A nanobody series against a DUF4148 domain-containing protein

The target was a DUF4148 domain-containing protein from Burkholderiales, and the sequence used may represent a single domain of it. The site was mostly helical, with some adjoining loops, and presented acidic, basic and nonpolar side chains.

Target sequence: MSIRMTITRGVAAAFVGLGALAAVPAAQAETRWEAAHPRRDQVLDRTGHLHQRIARERREGEISPARAHALQLRVRRVRAREQALARRNGGYITPAQQAALNRQENRLSQRVGP

Starting nanobody (VHH) sequence: DVQLVESGGGLVQPGGSLRLSCAASGFDFEFYNMGWFRQAPGKEREFIGTINLTGNSTWYAVSEKGRFTISRDNSKNTLYLQMNSLRPEDTAVYYCARYSYIGGRLTVDYWGQGTLVTVSS

This is the structural model for those sequences.
Amino acid sequence: MSIRMTITRGVAAAFVGLGALAAVPAAQAETRWEAAHPRRDQVLDRTGHLHQRIARERREGEISPARAHALQLRVRRVRAREQALARRNGGYITPAQQAALNRQENRLSQRVGP
Amino acid sequence: DVQLVESGGGLVQPGGSLRLSCAASGFDFEFYNMGWFRQAPGKEREFIGTINLTGNSTWYAVSEKGRFTISRDNSKNTLYLQMNSLRPEDTAVYYCARYSYIGGRLTVDYWGQGTLVTVSS
Repeated sequence: MSIRMTITRGVAAAFVGLGALAAVPAAQAETRWEAAHPRRDQVLDRTGHLHQRIARERREGEISPARAHALQLRVRRVRAREQALARRNGGYITPAQQAALNRQENRLSQRVGP
Repeated sequence: DVQLVESGGGLVQPGGSLRLSCAASGFDFEFYNMGWFRQAPGKEREFIGTINLTGNSTWYAVSEKGRFTISRDNSKNTLYLQMNSLRPEDTAVYYCARYSYIGGRLTVDYWGQGTLVTVSS
């Protein structure tokens, strides 16, 4: 059984619609790691967004399973490249590396569509 | 279909330890933030903590600091909760949760069925 509990809105009140649930911190609240790695956090977060857009389009019949698979492979390559770069830089990526990864994500976003 | 199946619950003595697992299927686990919640009898469901897609970043409710550790193994599609120094107040049904981007925000969109943890002498 699928249970959909809450939709959190863009205001600081992450608890809209939760009613009986304990407070769920807003997804935008930074962890210590995210505060220390803003460039990595930005790139990795986009891989989640892209993956979930592709998955939604496949589920809705907007793209074929084969096309969704090909697009998801490209998302995985961005994630792998980010992780490889971070390993070489002691757990961080440079602004130039972030920009290059974002160019890959921009091209992929265009291929996925809205 | 998305499925989240918790396991590892049971009866444990105060001061004991327990590791819960959440087996994920029906989606690409490695691209979703995940979380743990619990619900004691007669109480509201309470947030425990969350972990990002890669496992690099975890965030915990203040009340759980130092006793609980969230981890994930993306190669096994499994989320974990290590609970140490358990107390009777930790007695609850424990739920695995998946976060998705909805309207630009991370929001829980799927819950597991839960696993019961009882801490009693």

All structures and effects on binding described here were computed, and none was measured. Residues are numbered sequentially along each chain, not by an antibody scheme. Each design was made from, and compared with, the best sequence up to that point, called the template.

In the starting model, the binder's CDR1 lay against the target helices, with binder Phe31 among target Thr47, His51, Val75, Arg76 and Arg79, and binder Asp28 and Glu30 paired with target Arg76. CDR2 met target Pro25, Thr31, Trp33 and Leu44. In CDR3, binder Tyr101 rested on target His49 and Gln52, and binder Arg105 on target Arg9 and Gly10.

1. If L53R were tested, it should come out far behind the template, according to the prediction. Binder Leu53, in CDR2, had only grazed target Leu44, Gly48 and Arg79. With arginine there, no reliable complex was obtained, so there were no new contacts to inspect. A long, positively charged side chain may have been hard to accommodate between a target leucine and a target arginine. The starting sequence remained the template.

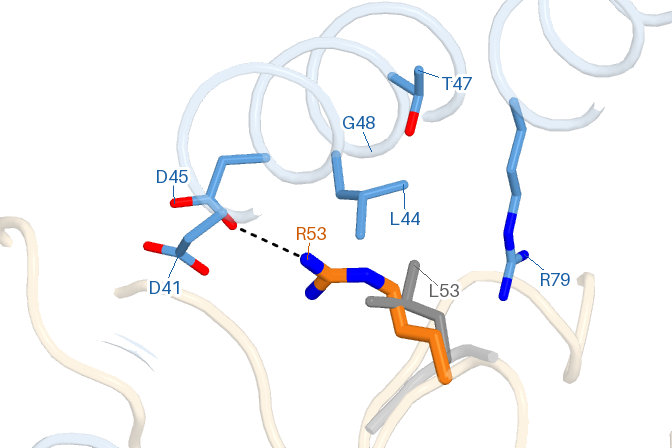
Binder mutation L53R, with the old side chain in gray, the new one in orange, and target Asp41, Leu44, Asp45, Thr47, Gly48 and Arg79 in blue. The close-ups each come from a single predicted structure, whose polar contacts are dashed; the discussion ignores those that don't recur across predictions.

2. With N52K+W59G introduced, the predicted affinity of the binder for the target rose. In CDR2, binder Asn52 had made no consistent contact, whereas Lys52 lay against target Glu34 and formed salt bridges with Glu34, Asp41 and Asp45. Binder Trp59 had rested on target Pro25 and Thr31, while Gly59 only brushed Ala29 and Thr31, and the pose shifted. Placing a positive charge in an acidic cluster was a plausible source of the gain, but removing the bulky indole may also have let the binder settle differently, and neither mutation was tried alone. Both were carried forward in the new template.

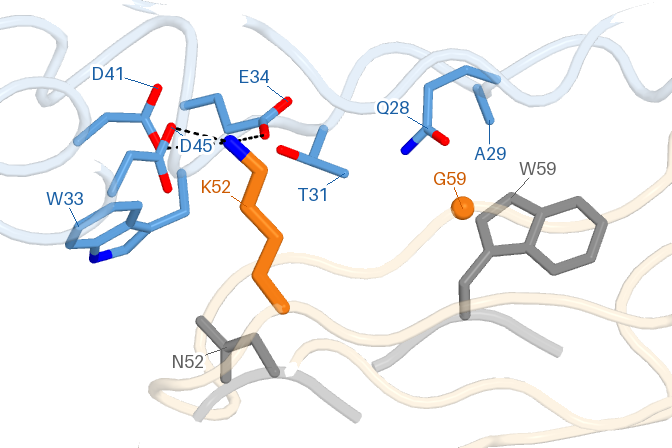
Binder mutations N52K+W59G, shown with target Ala29, Thr31, Trp33, Glu34, Asp41 and Asp45.

3. What F31N+T54Q did to modelled binding, relative to the template, was reduce it sharply. Binder Phe31 had set its ring among target Thr47, His51, Val75, Arg76 and Arg79, with a backbone hydrogen bond to target Gln52. Binder Thr54, in CDR2, had leaned on target Leu44. The variant could not be placed on the target with confidence. A small polar amide would be a poor substitute for an enclosed aromatic ring, although the longer glutamine at position 54 could have shared the blame. Neither mutation was kept.

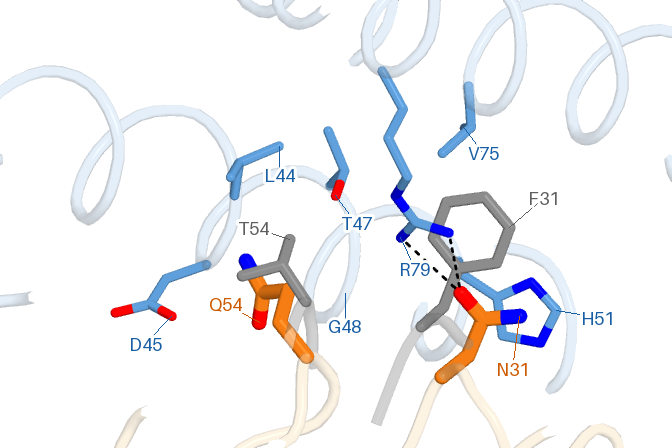
Binder mutations F31N+T54Q, shown with target Leu44, Thr47, His51, Val75 and Arg79.

4. L53F on the binder: predicted binding about flat against the template. Binder Leu53 had been in marginal contact with target Leu44, Asp45, Thr47, Gly48 and Arg79. Phe53 settled onto target Gly48, where the lack of a side chain leaves room for a ring on the helix surface. The pose moved, however, and binder Glu30 lost its backbone hydrogen bond to target Arg79. The gain and the loss may have cancelled, and the template retained leucine.

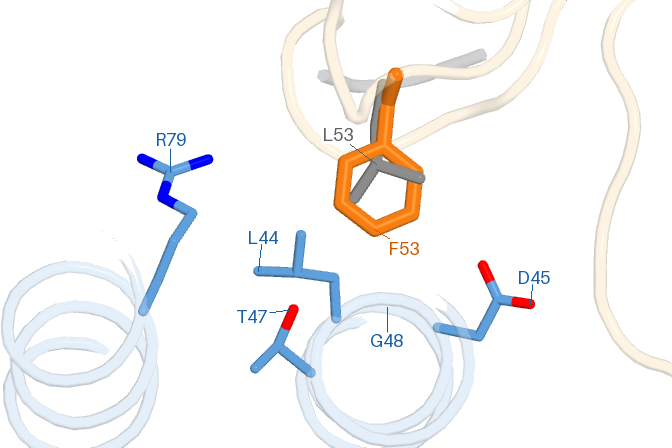
Binder mutation L53F, shown with target Leu44, Asp45, Thr47, Gly48 and Arg79.

5. Carrying N33K, the modelled complex appeared much less stable than that of the template. Neither asparagine nor lysine at this binder CDR1 position held a steady contact with the target, so direct contacts did not explain the result. The pose did change, and one possibility was that the longer, charged side chain disturbed the arrangement of the binding loops. Binder Asn33 stayed.

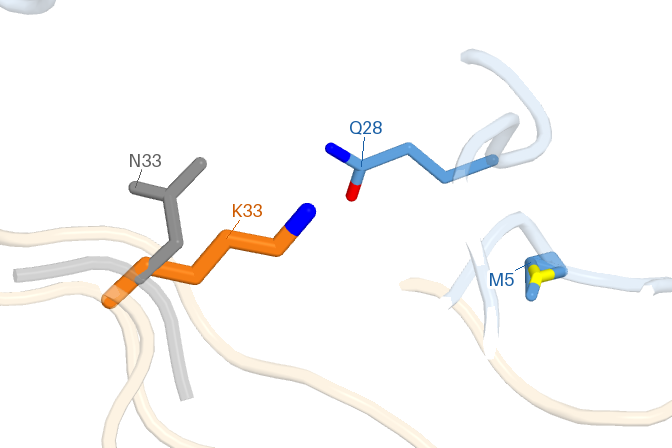
Binder mutation N33K, shown with target Met5 and Gln28.

6. The sequence containing L53R+Y101L was predicted to bind the target far more loosely. Binder Tyr101 had packed against target His49 and Gln52 and made a backbone hydrogen bond to Gln52, while binder Leu53 had skimmed the surface around target Gly48. No trustworthy pose emerged for the variant. Because L53R alone had done similar damage in design 1, the cost of replacing the tyrosine ring could not be read from this pair. The template was unchanged.

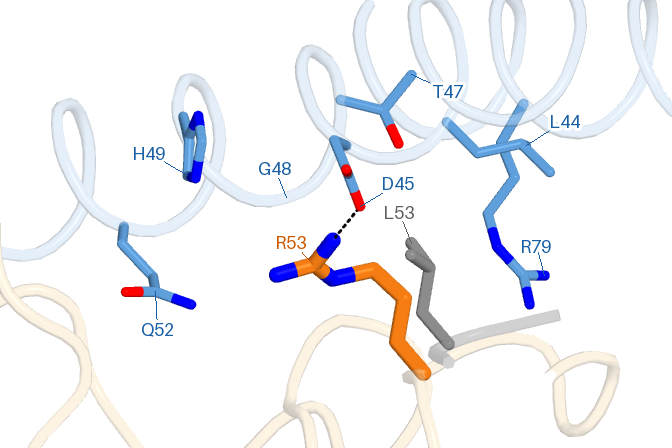
Binder mutation L53R, shown with target Leu44, Asp45, Gly48, His49, Gln52 and Arg79.

7. If Y32L+K52R were tested, it would be expected to finish well behind the template. Binder Tyr32, in CDR1, had lain against target His51 and Gln52, and binder Lys52 had bridged target Glu34, Asp41 and Asp45. The variant had no dependable binding geometry. Leucine lacks the flat face of tyrosine, and arginine spreads its charge over a broader group than lysine does, so a poorer fit at either position could have contributed to the large drop. Both mutations were dropped.

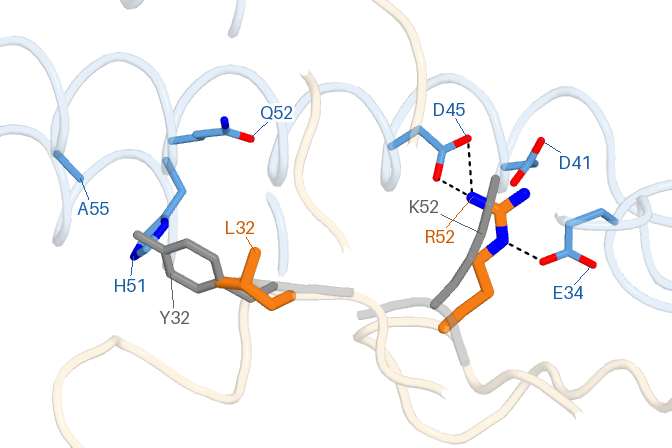
Binder mutations Y32L+K52R, shown with target Glu34, Asp41, Asp45, His51 and Gln52.

8. With T107V+V108I introduced, computed affinity rose. Binder position 107, in CDR3, had no persistent target contact as either threonine or valine. Binder Val108 had lightly touched target Ala20 and Leu21, and Ile108 instead brushed Val16, Leu18 and Ala22. As the pose adjusted, binder framework residue Phe47 came to rest on target Pro25, and binder Tyr101 gained a backbone hydrogen bond to target Arg56. A more hydrophobic CDR3 may have suited this nonpolar stretch of the target, but the benefit looked largely indirect and could not be assigned to either mutation. Both entered the template.

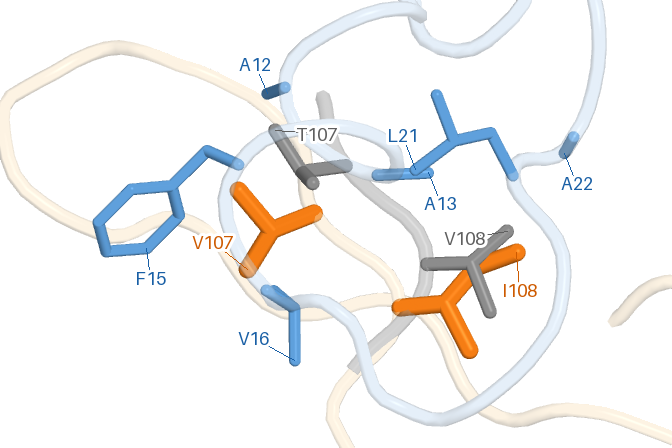
Binder mutations T107V+V108I, shown with target Ala12, Ala13, Phe15, Val16, Leu21 and Ala22.

9. The effect of F31T on predicted binding was to reduce it severely. Without the binder's Phe31 ring, which had filled the space among target Thr47, His51, Val75, Arg76 and Arg79, the model found no convincing placement. Threonine was probably too short to span that space or to cover the aliphatic portions of the arginines. This single mutation showed that losing Phe31 was costly even without the accompanying change in design 3. The template kept phenylalanine.

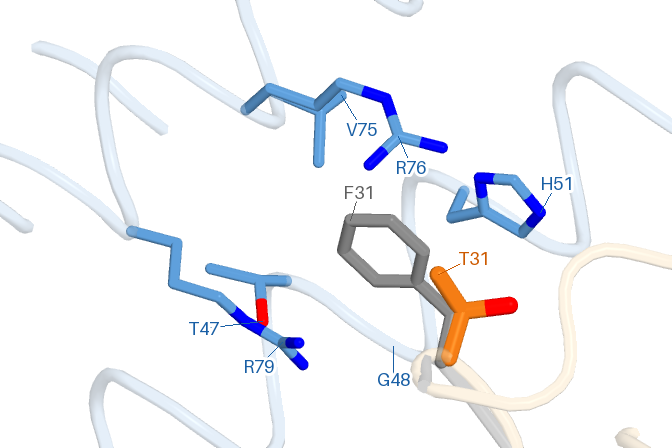
Binder mutation F31T, laid onto the earlier design's pose, with target Thr47, Gly48, His51, Val75, Arg76 and Arg79.

10. K52R+V107A on the binder: computed binding down against the template. Binder Arg52 kept the packing and salt bridge with target Glu34 but did not pair with target Asp41 or Asp45 as lysine had. Neither Val107 nor Ala107 of the binder engaged the target steadily. In the altered pose, binder Tyr101 gained packing on target Gly48 and Gln52, while binder Ser57 lost its packing on target Glu34. The missing salt bridges suggested that the acidic cluster needed the shape of lysine as well as its charge, though a contribution from V107A was not excluded. The design was set aside.

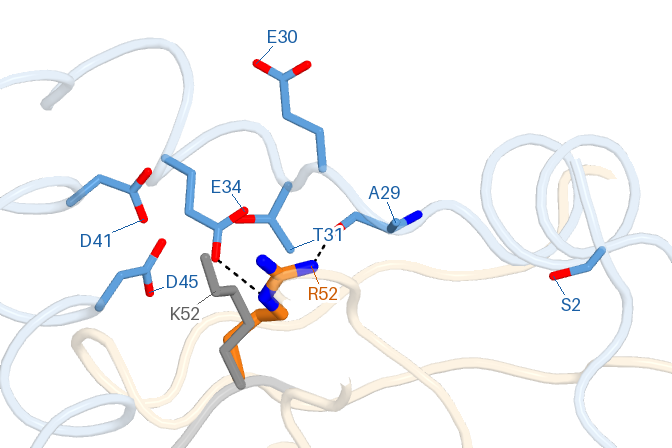
Binder mutation K52R, shown with target Thr31, Glu34, Asp41 and Asp45.

11. Carrying N33Y+I108V, the complex appeared far less stable in the prediction than the template did. Binder Tyr33 made a hydrogen bond to target Asp45, where Asn33 had had no regular partner. Binder Val108 made a main-chain hydrogen bond with target Ala22, in place of the glancing contacts of Ile108. The binder also shifted: its Tyr101 gained packing on target Gly48 and Gln52 but lost the backbone hydrogen bond to target Arg56, and its Thr54 came off target Leu44. New hydrogen bonds thus did not guarantee a better design. Together with design 5, this hinted that position 33 tolerated large side chains poorly, although the tyrosine was not tried alone. Neither mutation was retained.

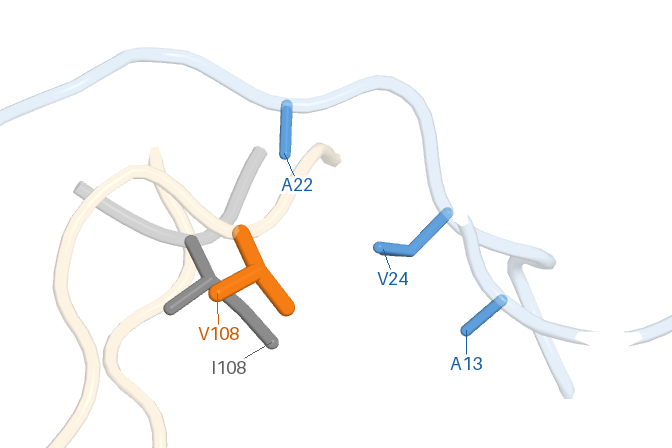
Binder mutation I108V, shown with target Ala13, Ala22 and Val24.

12. The sequence containing E30D bound the target more tightly in the model. Binder Glu30, in CDR1, had formed salt bridges with target Arg76 and Arg79 and a backbone hydrogen bond to Arg79. Asp30 preserved all of these and, with a shift in pose, also packed against Arg79. Aspartate carries the same charge on a side chain one methylene shorter, which may have drawn the loop more snugly against this basic patch. E30D was carried into the template.

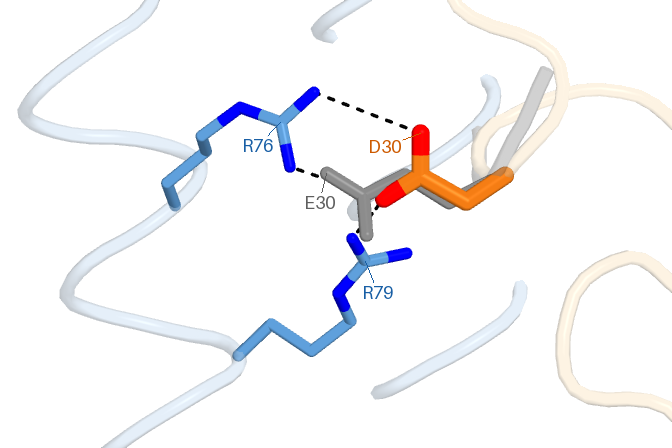
Binder mutation E30D, shown with target Arg76 and Arg79.

13. What F31D did to expected binding was reduce it greatly. No credible pose remained once binder Phe31 was replaced. Target Arg76 and Arg79 bordered this position, but so did Thr47, His51 and Val75, and the ring had packed against them all. A carboxylate there would probably have been costly to desolvate while leaving much of the space empty. Like asparagine and threonine before it, aspartate pointed to a need for nonpolar bulk, and Phe31 stayed.

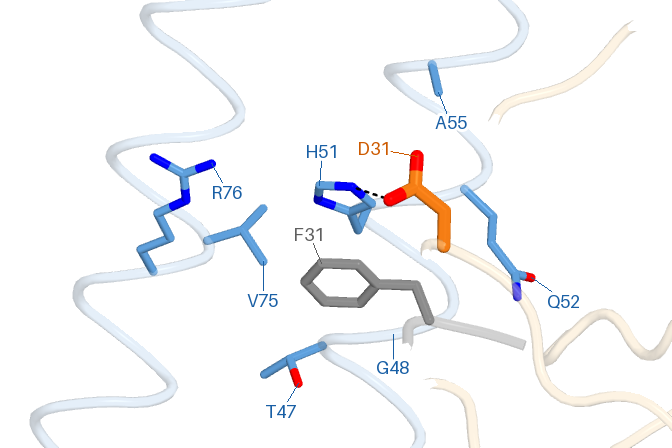
Binder mutation F31D, shown with target Thr47, His51, Gln52, Val75 and Arg76.

14. D30V on the binder: modelled binding down against the template. Binder Val30 still lay against target Arg79, but lacked the salt bridges to Arg76 and Arg79 and the backbone hydrogen bond that Asp30 had made. The pose rearranged, bringing binder Phe31 onto target Gly48, binder Leu53 onto target Leu44 and binder Thr54 onto target Trp33. Hydrogen bonds from binder Asp28 to target His51 and from binder Ser57 to target Thr31 disappeared, as did the packing of binder Lys52 on target Asp45. The added packing apparently did not repay the lost polar interactions, and Asp30 was kept.

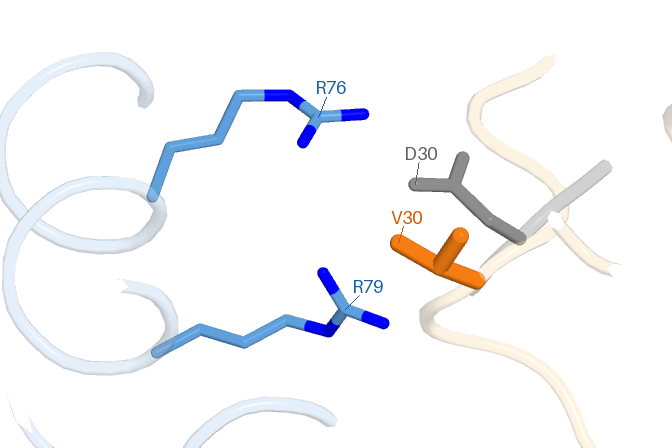
Binder mutation D30V, shown with target Arg76 and Arg79.

15. If D30W+Y99V were tested, it should trail the template by a wide margin, as computed. Binder Trp30 spread over target Arg79 and Gln83, but gave up the salt bridges and backbone hydrogen bond of Asp30. In CDR3, binder Tyr99 had just reached target Gln52, and Val99 had no lasting contact. With the change in pose, binder Tyr101 lost its packing on target His49 and its backbone hydrogen bond to target Gln52, and binder Lys52 no longer packed on target Asp45. Losing the charge at position 30 probably hurt, as in design 14, and Tyr99 may also have supported CDR3. The template stood.

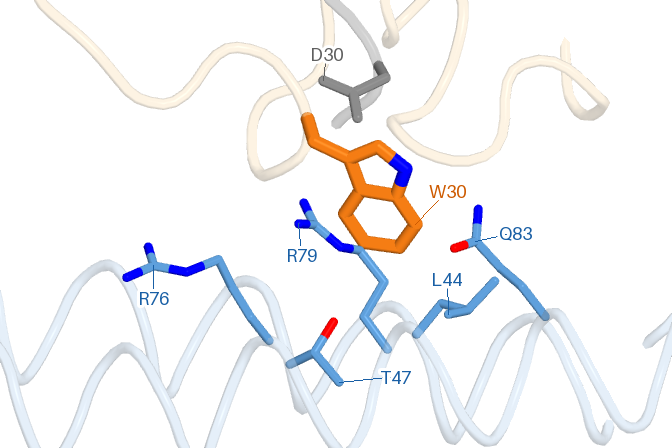
Binder mutation D30W, shown with target Leu44, Thr47, Arg76, Arg79 and Gln83.

16. With D28N introduced, predicted affinity fell. Binder Asp28, in CDR1, had packed against and hydrogen-bonded to target His51 while forming a salt bridge with target Arg76. Asn28 kept only the packing, and in the shifted pose binder Asp30 lost its packing on target Arg79. Since asparagine is nearly the same size as aspartate, the loss most likely reflected the missing carboxylate. The mutation was not kept.

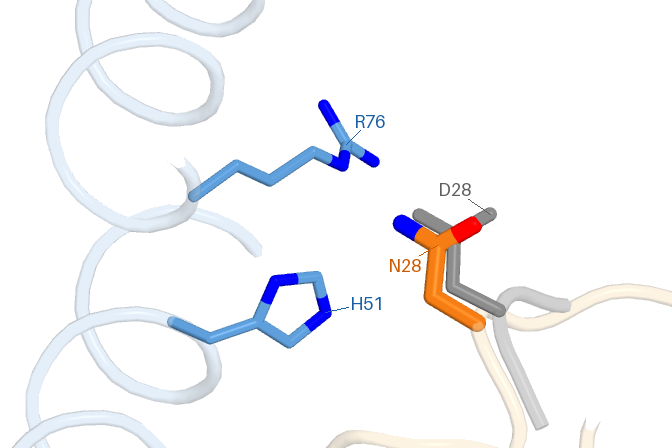
Binder mutation D28N, shown with target His51 and Arg76.

17. Carrying S100L+V107Y, the computed complex appeared about as stable as that of the template. In CDR3, binder Leu100 packed against target Gln52, which Ser100 had only grazed. Binder Val107, which in this template rested on target Ala14, gave way to a tyrosine that rested on target Thr6. The pose moved, and binder Tyr101 lost its backbone hydrogen bond to target Arg56. The larger side chains seemed to exchange one set of contacts for another, and neither was adopted.

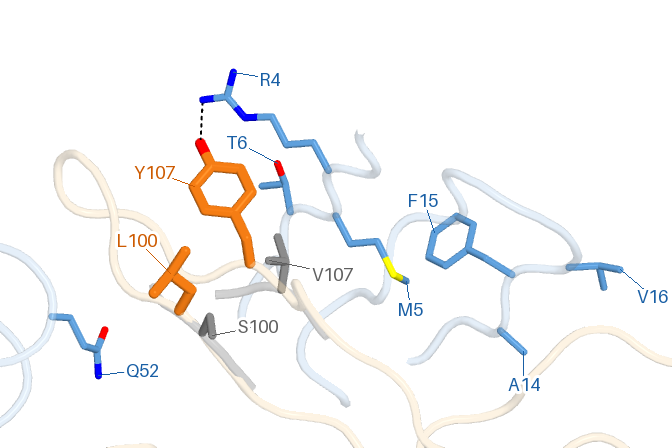
Binder mutations S100L+V107Y, shown with target Thr6, Ala14, Phe15, Val16 and Gln52.

The best sequence overall was design 12, which differed from the start by E30D+N52K+W59G+T107V+V108I. It ranked far above the starting nanobody in predicted binding, and its interface was modelled with confidence.

Final nanobody sequence: DVQLVESGGGLVQPGGSLRLSCAASGFDFDFYNMGWFRQAPGKEREFIGTIKLTGNSTGYAVSEKGRFTISRDNSKNTLYLQMNSLRPEDTAVYYCARYSYIGGRLVIDYWGQGTLVTVSS

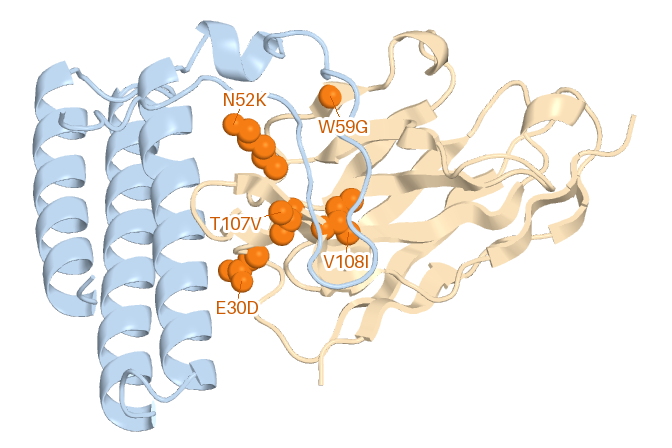
The whole final complex, with the target in pale blue, the binder in pale orange and the side chains that differ from the start as orange spheres.

The predictions favored an aromatic anchor with acidic neighbors in CDR1. Binder Phe31 filled the space among target Thr47, His51, Val75, Arg76 and Arg79, while carboxylates at binder positions 28 and 30 engaged the target arginines, with aspartate preferred to glutamate at 30. In CDR2, they favored lysine at 52, facing target Glu34, Asp41 and Asp45, in combination with glycine at 59. In CDR3, they favored the hydrophobic pair Val107 and Ile108. Binder Tyr32, Thr54, Asn56, Ser57 and Tyr101 completed the interface, although their individual contributions were not isolated.

The predictions argued against small polar or acidic residues at binder position 31, neutral residues at 28 or 30, and arginine at 53, where leucine and phenylalanine served about equally. Lysine at 33 was also disfavored, as were tyrosine at 33 and arginine at 52 on the weaker evidence of paired mutations. Added packing brought no predicted gain when it came at the expense of existing salt bridges or backbone hydrogen bonds.